# A nanobody against an EthD domain

The surface this nanobody covered was a patchwork of helix, loop and β-strand, with hydrophobic side chains lying among charged ones. It belonged to an EthD domain-containing protein from Plicaturopsis crispa FD-325 SS-3.

The target sequence: MSVRTDRVRVVGLVKRKEGISKEEFNRYWVEHGKLFAGLAVVKRNLLKYEQCFVHSDTVRAFGLPAVDYDGIGIVEAESFAKIAEIISDEEFTRIIPQDEEKFLDRAATRPFPLNIATVLDKNVQ

The starting nanobody: QVQLVESGGGLVQAGGSLRLSCVVSGSSVIPIRMGWYRQAPGKQRELVAAIKADGKTKYVDSVKGRFTISKDNAKKTVYLQMNSLKPEDTADYFCNLEAYLGEDRNVWGQGTQVTVSS

In silico complex, binder last:
Amino acid sequence: MSVRTDRVRVVGLVKRKEGISKEEFNRYWVEHGKLFAGLAVVKRNLLKYEQCFVHSDTVRAFGLPAVDYDGIGIVEAESFAKIAEIISDEEFTRIIPQDEEKFLDRAATRPFPLNIATVLDKNVQ
Amino acid sequence: QVQLVESGGGLVQAGGSLRLSCVVSGSSVIPIRMGWYRQAPGKQRELVAAIKADGKTKYVDSVKGRFTISKDNAKKTVYLQMNSLKPEDTADYFCNLEAYLGEDRNVWGQGTQVTVSS
């Protein structure tokens, strides 16, 4: 009904590095996600981590405007402080930005901190 | 665009105190760390104090016990409380913001002058 108080979300609009294909980006991003999810601070602090890949054929088929991003990263945690711990972590800062340089346009990638209101959810698991 | 605006500098006698403020303006930045650097005439810019997103702090040895960095997230402001000031602390003090992502990942303020007279 109202805005949830048990978790928050950050959505990242991700853009691929110039000079790589969408297929290369998708492959790198999947492997990057495994590396990220394997970090101790991530296992402790994240409730959810999802990678959403733009489905270009469907965008075109529906006549939707071209999207200047290649995907959306979704993280959820109990609080933004828990997410701040991740980006401040020494292992994270040593490993993750270097790996992102292989496939991500880090200057063009945009984060959006969010609160959540769940209005409909038919799949209770 | 992210902008940093420093204030609170000035002329002070040795042994005195000053509190520097750095206000962050602009949109859509998640800072991973903010800090104060200083540059005296003829010297290289050096880190004075830093504060990470998780609240952890770091200081250069010459200011430990005298300077305290803090932040107020609601006011989007980072402070440097400078006590027991020495002539050697005379410098331009610059606020710096490092963001994890985005175009403005390493942003500097214009600086505020601190002059400590004997």

Residues are numbered sequentially along each chain, with no antibody scheme. Nothing here was measured: the structures were computed, and each outcome reflects a model's assessment of the predicted interface. Each mutant was made from the working design, the best up to that point, and compared with it.

## CDR1, CDR3 and the target's strand

We begin in CDR1, with p.Val29Tyr and p.Ile30Met. This mutant was a better predicted binder and became the working design. Ile30 had rested on the target's Pro111; the longer, more flexible methionine reached both Pro111 and the target's helical Ile87. Position 29 had no stable contact before or after, and the binder's Leu101 left the target's Arg106. Bridging two hydrophobic residues plausibly helped, although the swaps were never separated.

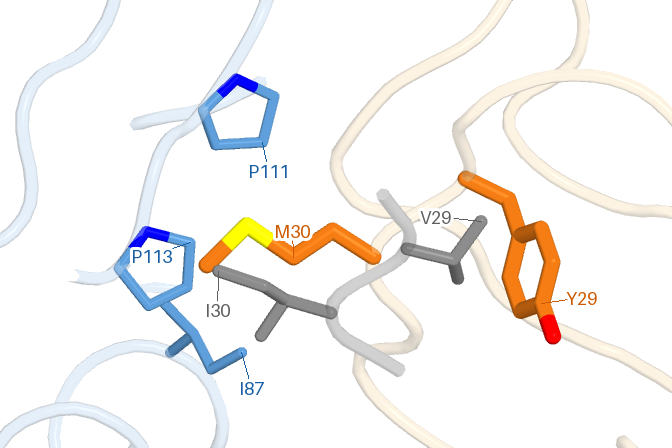
The swaps p.Ile30Met and p.Val29Tyr near target Ile87 and Pro111, with old side chains in gray, new ones in orange and target residues in blue. Here and below, any dashes link polar atoms that lie close in one sampled model; the discussion ignores those that don't recur across predictions.

In CDR3, p.Leu101Ile ranked lower and was dropped. Leucine and isoleucine both lay against the target's Thr109 and Pro111. Isoleucine branches closer to the backbone, but the contacts did not explain the difference.

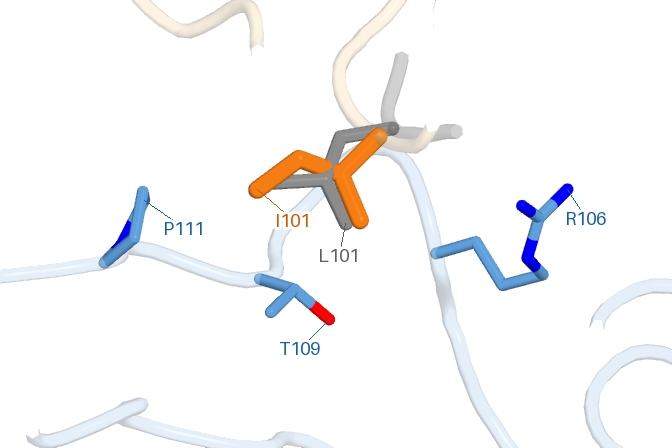
The swap p.Leu101Ile beside target Arg106, Thr109 and Pro111.

The next mutant spanned all three loops, with p.Ile32Ser, p.Lys52Met, p.Ala53Gln and p.Tyr100Asp. It scored far below the working design, and the model could not place it reliably. Ile32 had touched target Thr93, CDR2's Lys52 and Ala53 had together covered target Ile87 and Ser88, and Tyr100 had lain on target Phe92, Pro97 and Glu100. With so much disturbed, no single swap could take the blame.

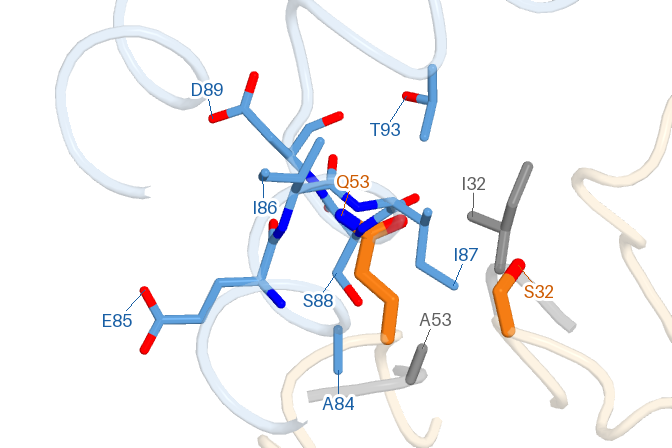
The swaps p.Ala53Gln and p.Ile32Ser, laid onto the earlier design's pose, near target Ala84, Ile87, Ser88 and Thr93.

A single CDR3 swap, p.Tyr100Gly, brought a large predicted loss, again with no dependable placement. The tyrosine had covered the target's Phe92 and Pro97 and hydrogen-bonded to its Glu100, while bonding through the backbone to target Arg106. Glycine has no side chain, so it probably both uncovered that patch and loosened the loop.

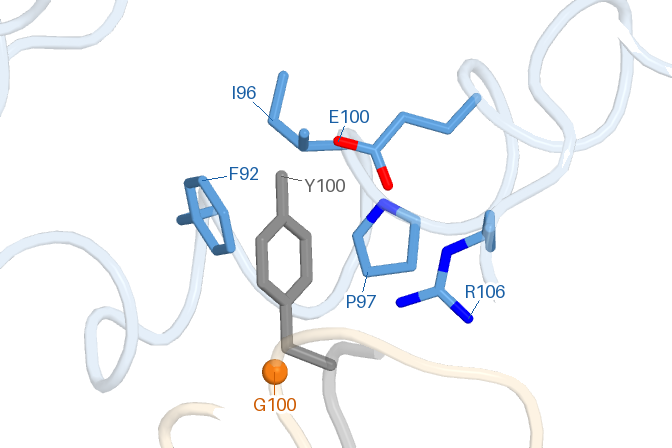
The swap p.Tyr100Gly with target Phe92, Pro97, Glu100 and Arg106.

Further along CDR3, p.Glu103Pro ranked higher and was carried forward. Proline sat against the target's Ala107 just as glutamate had, and the differences appeared elsewhere. The binder's Tyr29 settled onto target Arg110 and Pro111, and its Leu101 regained target Arg106, though its Ile32 eased off target Thr93. Proline restricts the backbone and may have held the loop in a shape that seated its neighbours better.

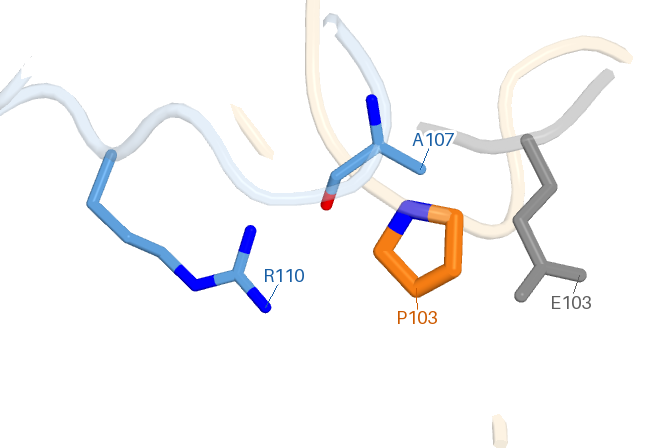
The swap p.Glu103Pro beside target Ala107 and Arg110.

## The helical face around target Ile87

Back in CDR1, p.Ile32Arg ranked far worse. Isoleucine had only grazed the target's Ile87, Ser88 and Thr93, whereas arginine pressed against Ile87. The binder's Tyr100 exchanged target Pro97 for Ile87, and its Leu101 lost target Arg106. In this setting, the long, charged side chain seemed to disturb how CDR3 sat.

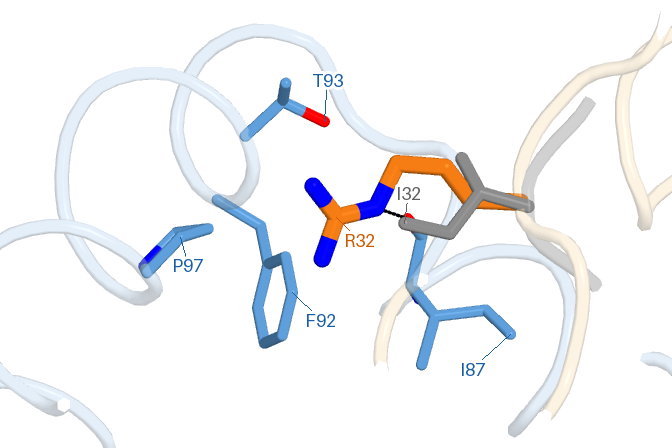
The swap p.Ile32Arg with target Ile87, Phe92, Thr93 and Pro97.

Pairing p.Ile32Arg with its neighbour p.Pro31Val gave a poorer predicted binder than the working design, though by a smaller margin. Valine, like proline, merely brushed target Ile87, and arginine again leaned on it. The binder's Lys52 gained a salt bridge to target Glu90. Removing the proline may have given CDR1 more freedom to accommodate arginine, but the pair was set aside.

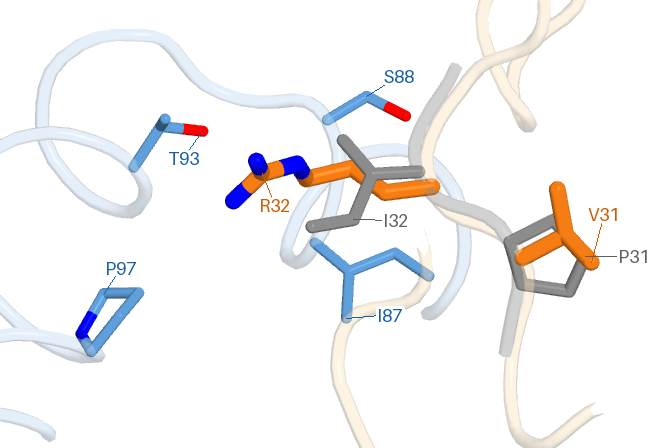
The swaps p.Ile32Arg and p.Pro31Val near target Ile87, Ser88 and Thr93.

In CDR3, p.Tyr100Met scored below the working design. Methionine kept the contact with target Phe92 and the backbone bond to target Arg106, but gave up the target's Pro97 and Glu100, hydrogen bond included. The binder's Leu101 also left Arg106. New contacts from binder Lys52, Asp54 and Ala99 apparently did not compensate. Still, methionine cost less than glycine, which suggested that hydrophobic bulk did part of tyrosine's job.

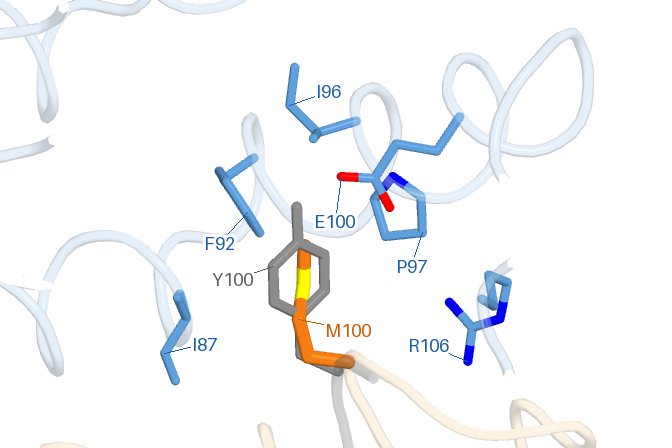
The swap p.Tyr100Met with target Phe92, Pro97, Glu100 and Arg106.

## CDR2 at target Ser88, and the other loops

Together, p.Tyr29Arg in CDR1 and p.Ala53Thr in CDR2 ranked far lower, and no trustworthy complex emerged. Tyr29 had lain on target Arg110 and Pro111, where an arginine would meet a like charge. Ala53 had nestled against target Ile87 with its backbone bonded to target Ser88, an approach that may leave little room for branching. Either swap could have been responsible.

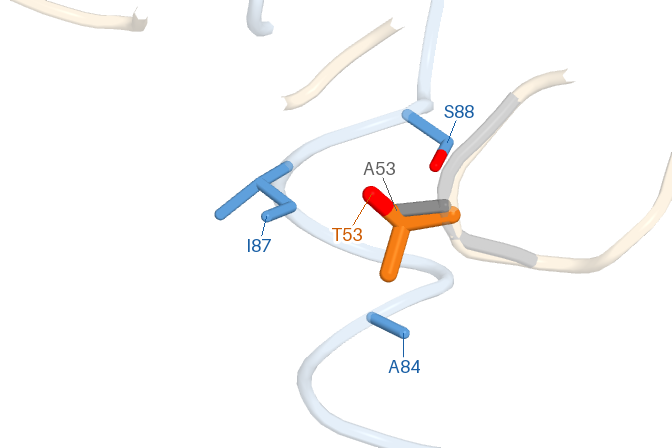
The swap p.Ala53Thr, laid onto the earlier design's pose, with target Ala84, Ile87 and Ser88.

Combining p.Ala53Ile with CDR3's p.Gly102Tyr produced a large predicted loss. Ile53 met target Ala84 instead of Ile87, and both it and the binder's Asp54 lost their backbone bonds to target Ser88. Gly102 had formed a backbone-to-backbone hydrogen bond with target Arg106, which tyrosine only skimmed. Binder Tyr29 also left target Pro111. Extra bulk at either site probably held the main chain too far away to bond.

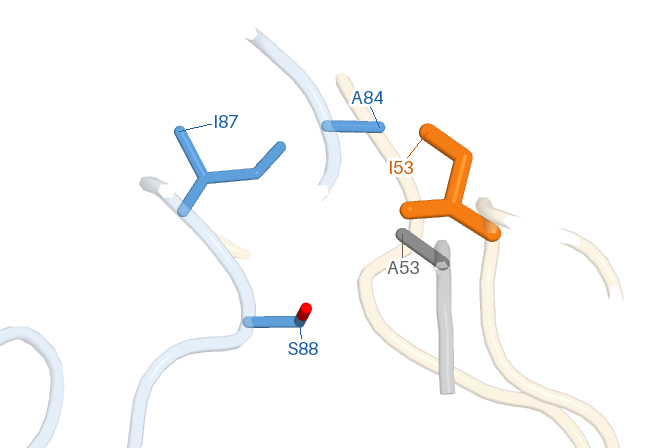
The swap p.Ala53Ile beside target Ala84, Ile87 and Ser88.

The mutant carrying p.Tyr29Ile, p.Asp54Asn, p.Leu101Tyr and p.Pro103Glu was a much poorer predicted binder. Ile29 found no lasting partner. Asn54 kept target Ser88 but lost Glu85, and binder Ala53 came off target Ile87. Yet CDR3 gained contacts: Tyr101 added target Leu104 and a hydrogen bond to target Glu100, and Glu103 bonded to target Ala107 through their backbones. The losses in CDR1 and CDR2, or the missing proline, may have outweighed those additions.

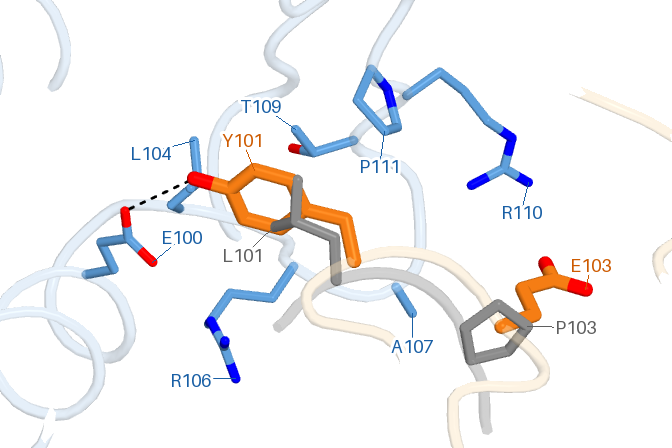
The swaps p.Leu101Tyr and p.Pro103Glu with target Glu100, Leu104, Arg106 and Ala107.

Next came p.Pro31Arg, p.Ala53Ile, p.Leu101Asp and p.Arg105Tyr, which scored far below the working design and left the binding position uncertain. Pro31 had hardly touched the target, but Leu101 had covered target Arg106, Thr109 and Pro111, packing that a short, charged aspartate would struggle to replace. Binder Arg105, though close to the like charge of target Arg106, had formed a salt bridge with target Glu101, which tyrosine cannot do. Position 53 was also enlarged again, so several causes were plausible.

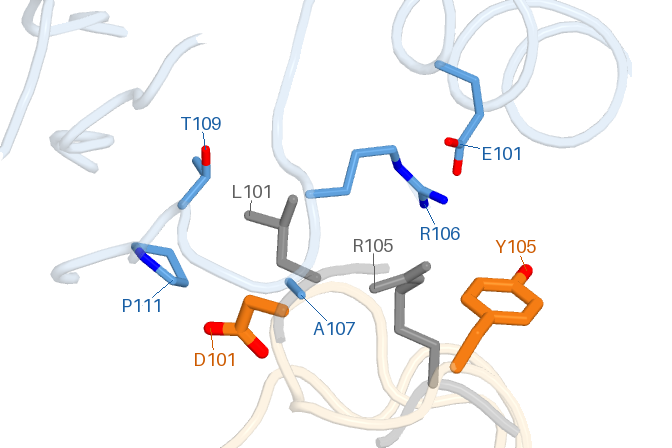
The swaps p.Arg105Tyr and p.Leu101Asp, laid onto the earlier design's pose, with target Glu101, Arg106, Thr109 and Pro111.

Two swaps to acidic residues, p.Tyr29Asp and p.Asp54Glu, ranked far worse. Asp29 kept none of tyrosine's hold on target Arg110 and Pro111. Asp54 had sat against target Glu85 and Ser88, with a backbone bond to the serine; glutamate, one carbon longer, only brushed the helix. Binder Ala53 lost target Ile87, while binder Tyr100 gained it. Preserving the charge at 54 had not been enough to keep CDR2 seated in this pair.

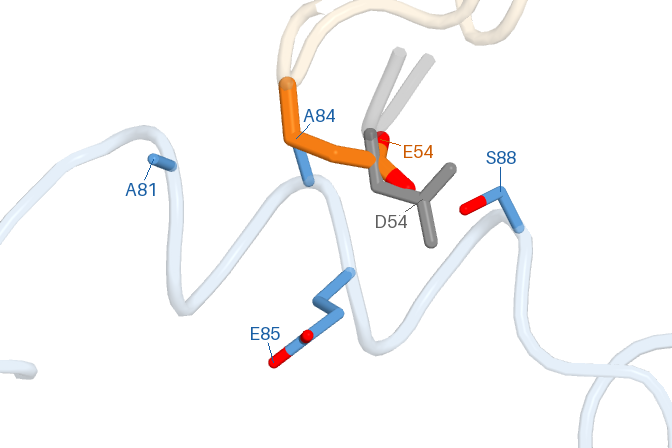
The swap p.Asp54Glu along target Ala81, Ala84, Glu85 and Ser88.

## From target Thr93 to the Arg106 loop

Another mutant combined p.Pro31Val, p.Ile32Arg, p.Tyr100Met and p.Leu101Tyr. It scored above the working design and replaced it. Val31 still only grazed target Ile87, but Arg32 now lay against Ile87 and hydrogen-bonded to target Thr93. Met100 covered the target's Ile87, Phe92 and Pro97, while Tyr101 supplied the hydrogen bond to target Glu100 that Tyr100 had made, giving up leucine's contact with target Pro111. Binder Ala53 and Asp54 gained target Ala84, and binder Pro103 left target Ala107.

Notice that each of these swaps had appeared in a lower-ranking mutant. Together they seemed to divide the work anew, with methionine taking the hydrophobic patch and its neighbour the polar partner, perhaps leaving room for arginine. The credit belonged to the combination.

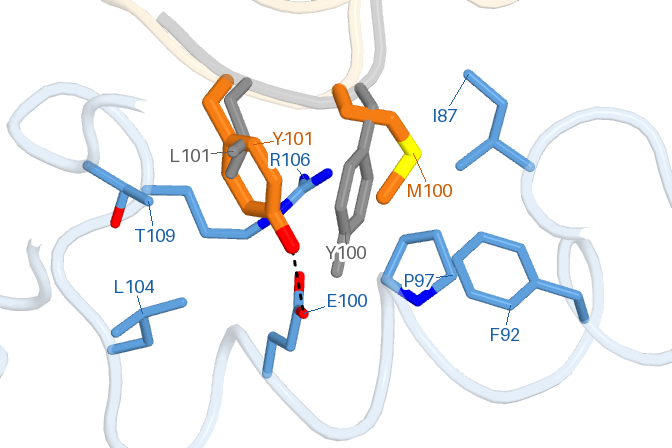
The swaps p.Tyr100Met and p.Leu101Tyr with target Ile87, Phe92, Pro97, Glu100 and Arg106.

On that background, p.Gly102Ser in CDR3 was a large predicted loss. Glycine's backbone bond to target Arg106 disappeared, and serine scarcely reached target Ala107. Binder Pro103 regained Ala107, but Tyr29, Ala53 and Met100 lost the target's Pro111, Ala84 and Ile87, respectively. Since both serine and tyrosine had lost this bond, it probably depended on the close approach or backbone angles that glycine allows.

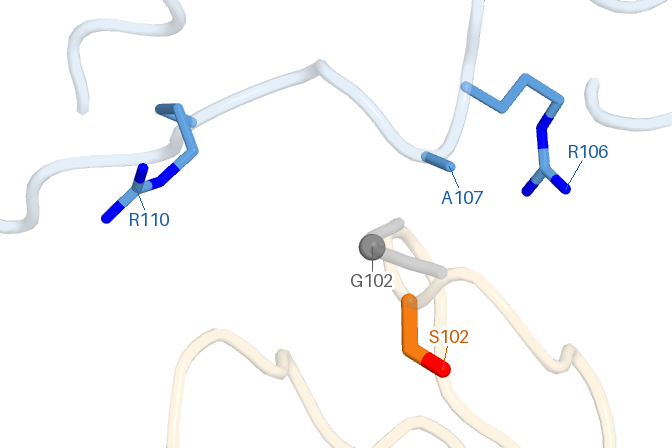
The swap p.Gly102Ser beside target Arg106, Ala107 and Arg110.

The set p.Met30Glu, p.Arg32Asn, p.Asp54Gln and p.Arg105Leu ranked far lower and could not be positioned with confidence. It put a charge where Met30 had bridged target Ile87 and Pro111, shortened the side chain that had reached target Thr93, lengthened the one beside target Ser88, and removed the salt-bridge partner of target Glu101. Their separate effects remained unknown.

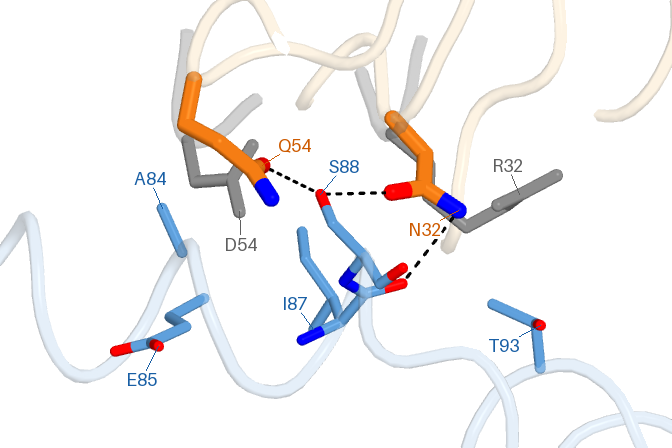
The swaps p.Asp54Gln and p.Arg32Asn near target Ala84, Glu85, Ile87, Ser88 and Thr93.

## The whole interface

The best design overall carried p.Val29Tyr, p.Ile30Met, p.Pro31Val, p.Ile32Arg, p.Tyr100Met, p.Leu101Tyr and p.Glu103Pro. It ranked far above the starting nanobody, with a confidently predicted interface.

Its sequence: QVQLVESGGGLVQAGGSLRLSCVVSGSSYMVRRMGWYRQAPGKQRELVAAIKADGKTKYVDSVKGRFTISKDNAKKTVYLQMNSLKPEDTADYFCNLEAMYGPDRNVWGQGTQVTVSS

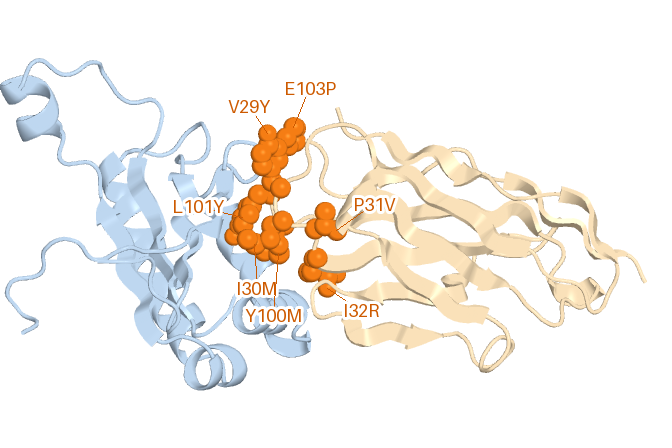
The final complex, with the target in pale blue, the binder in pale orange and side chains that differ from the start as orange spheres.

So what did this target want? The predictions favored hydrophobic cover for its Ile87, Phe92, Pro97 and Pro111, supplied by tyrosine at binder position 29, methionine at 30 and a large, uncharged side chain at 100. They also favored a CDR3 tyrosine bonded to target Glu100, from either position 100 or 101. Binder Arg32 and Met100 were favored only together and alongside Val31 and Tyr101.

Around that core, the predictions favored compact residues that let the backbone form hydrogen bonds: binder Ala53 and Asp54 at target Ser88, and, on the most direct evidence, binder Gly102 at target Arg106. Binder Arg105 offered a salt bridge to target Glu101, though it was never tested alone. They argued against removing the side chain at binder position 100, adding one at 102 or using isoleucine at 101, and, less certainly because those swaps came in groups, against more bulk at 53 or 54 and charge at 29, 30 or 101.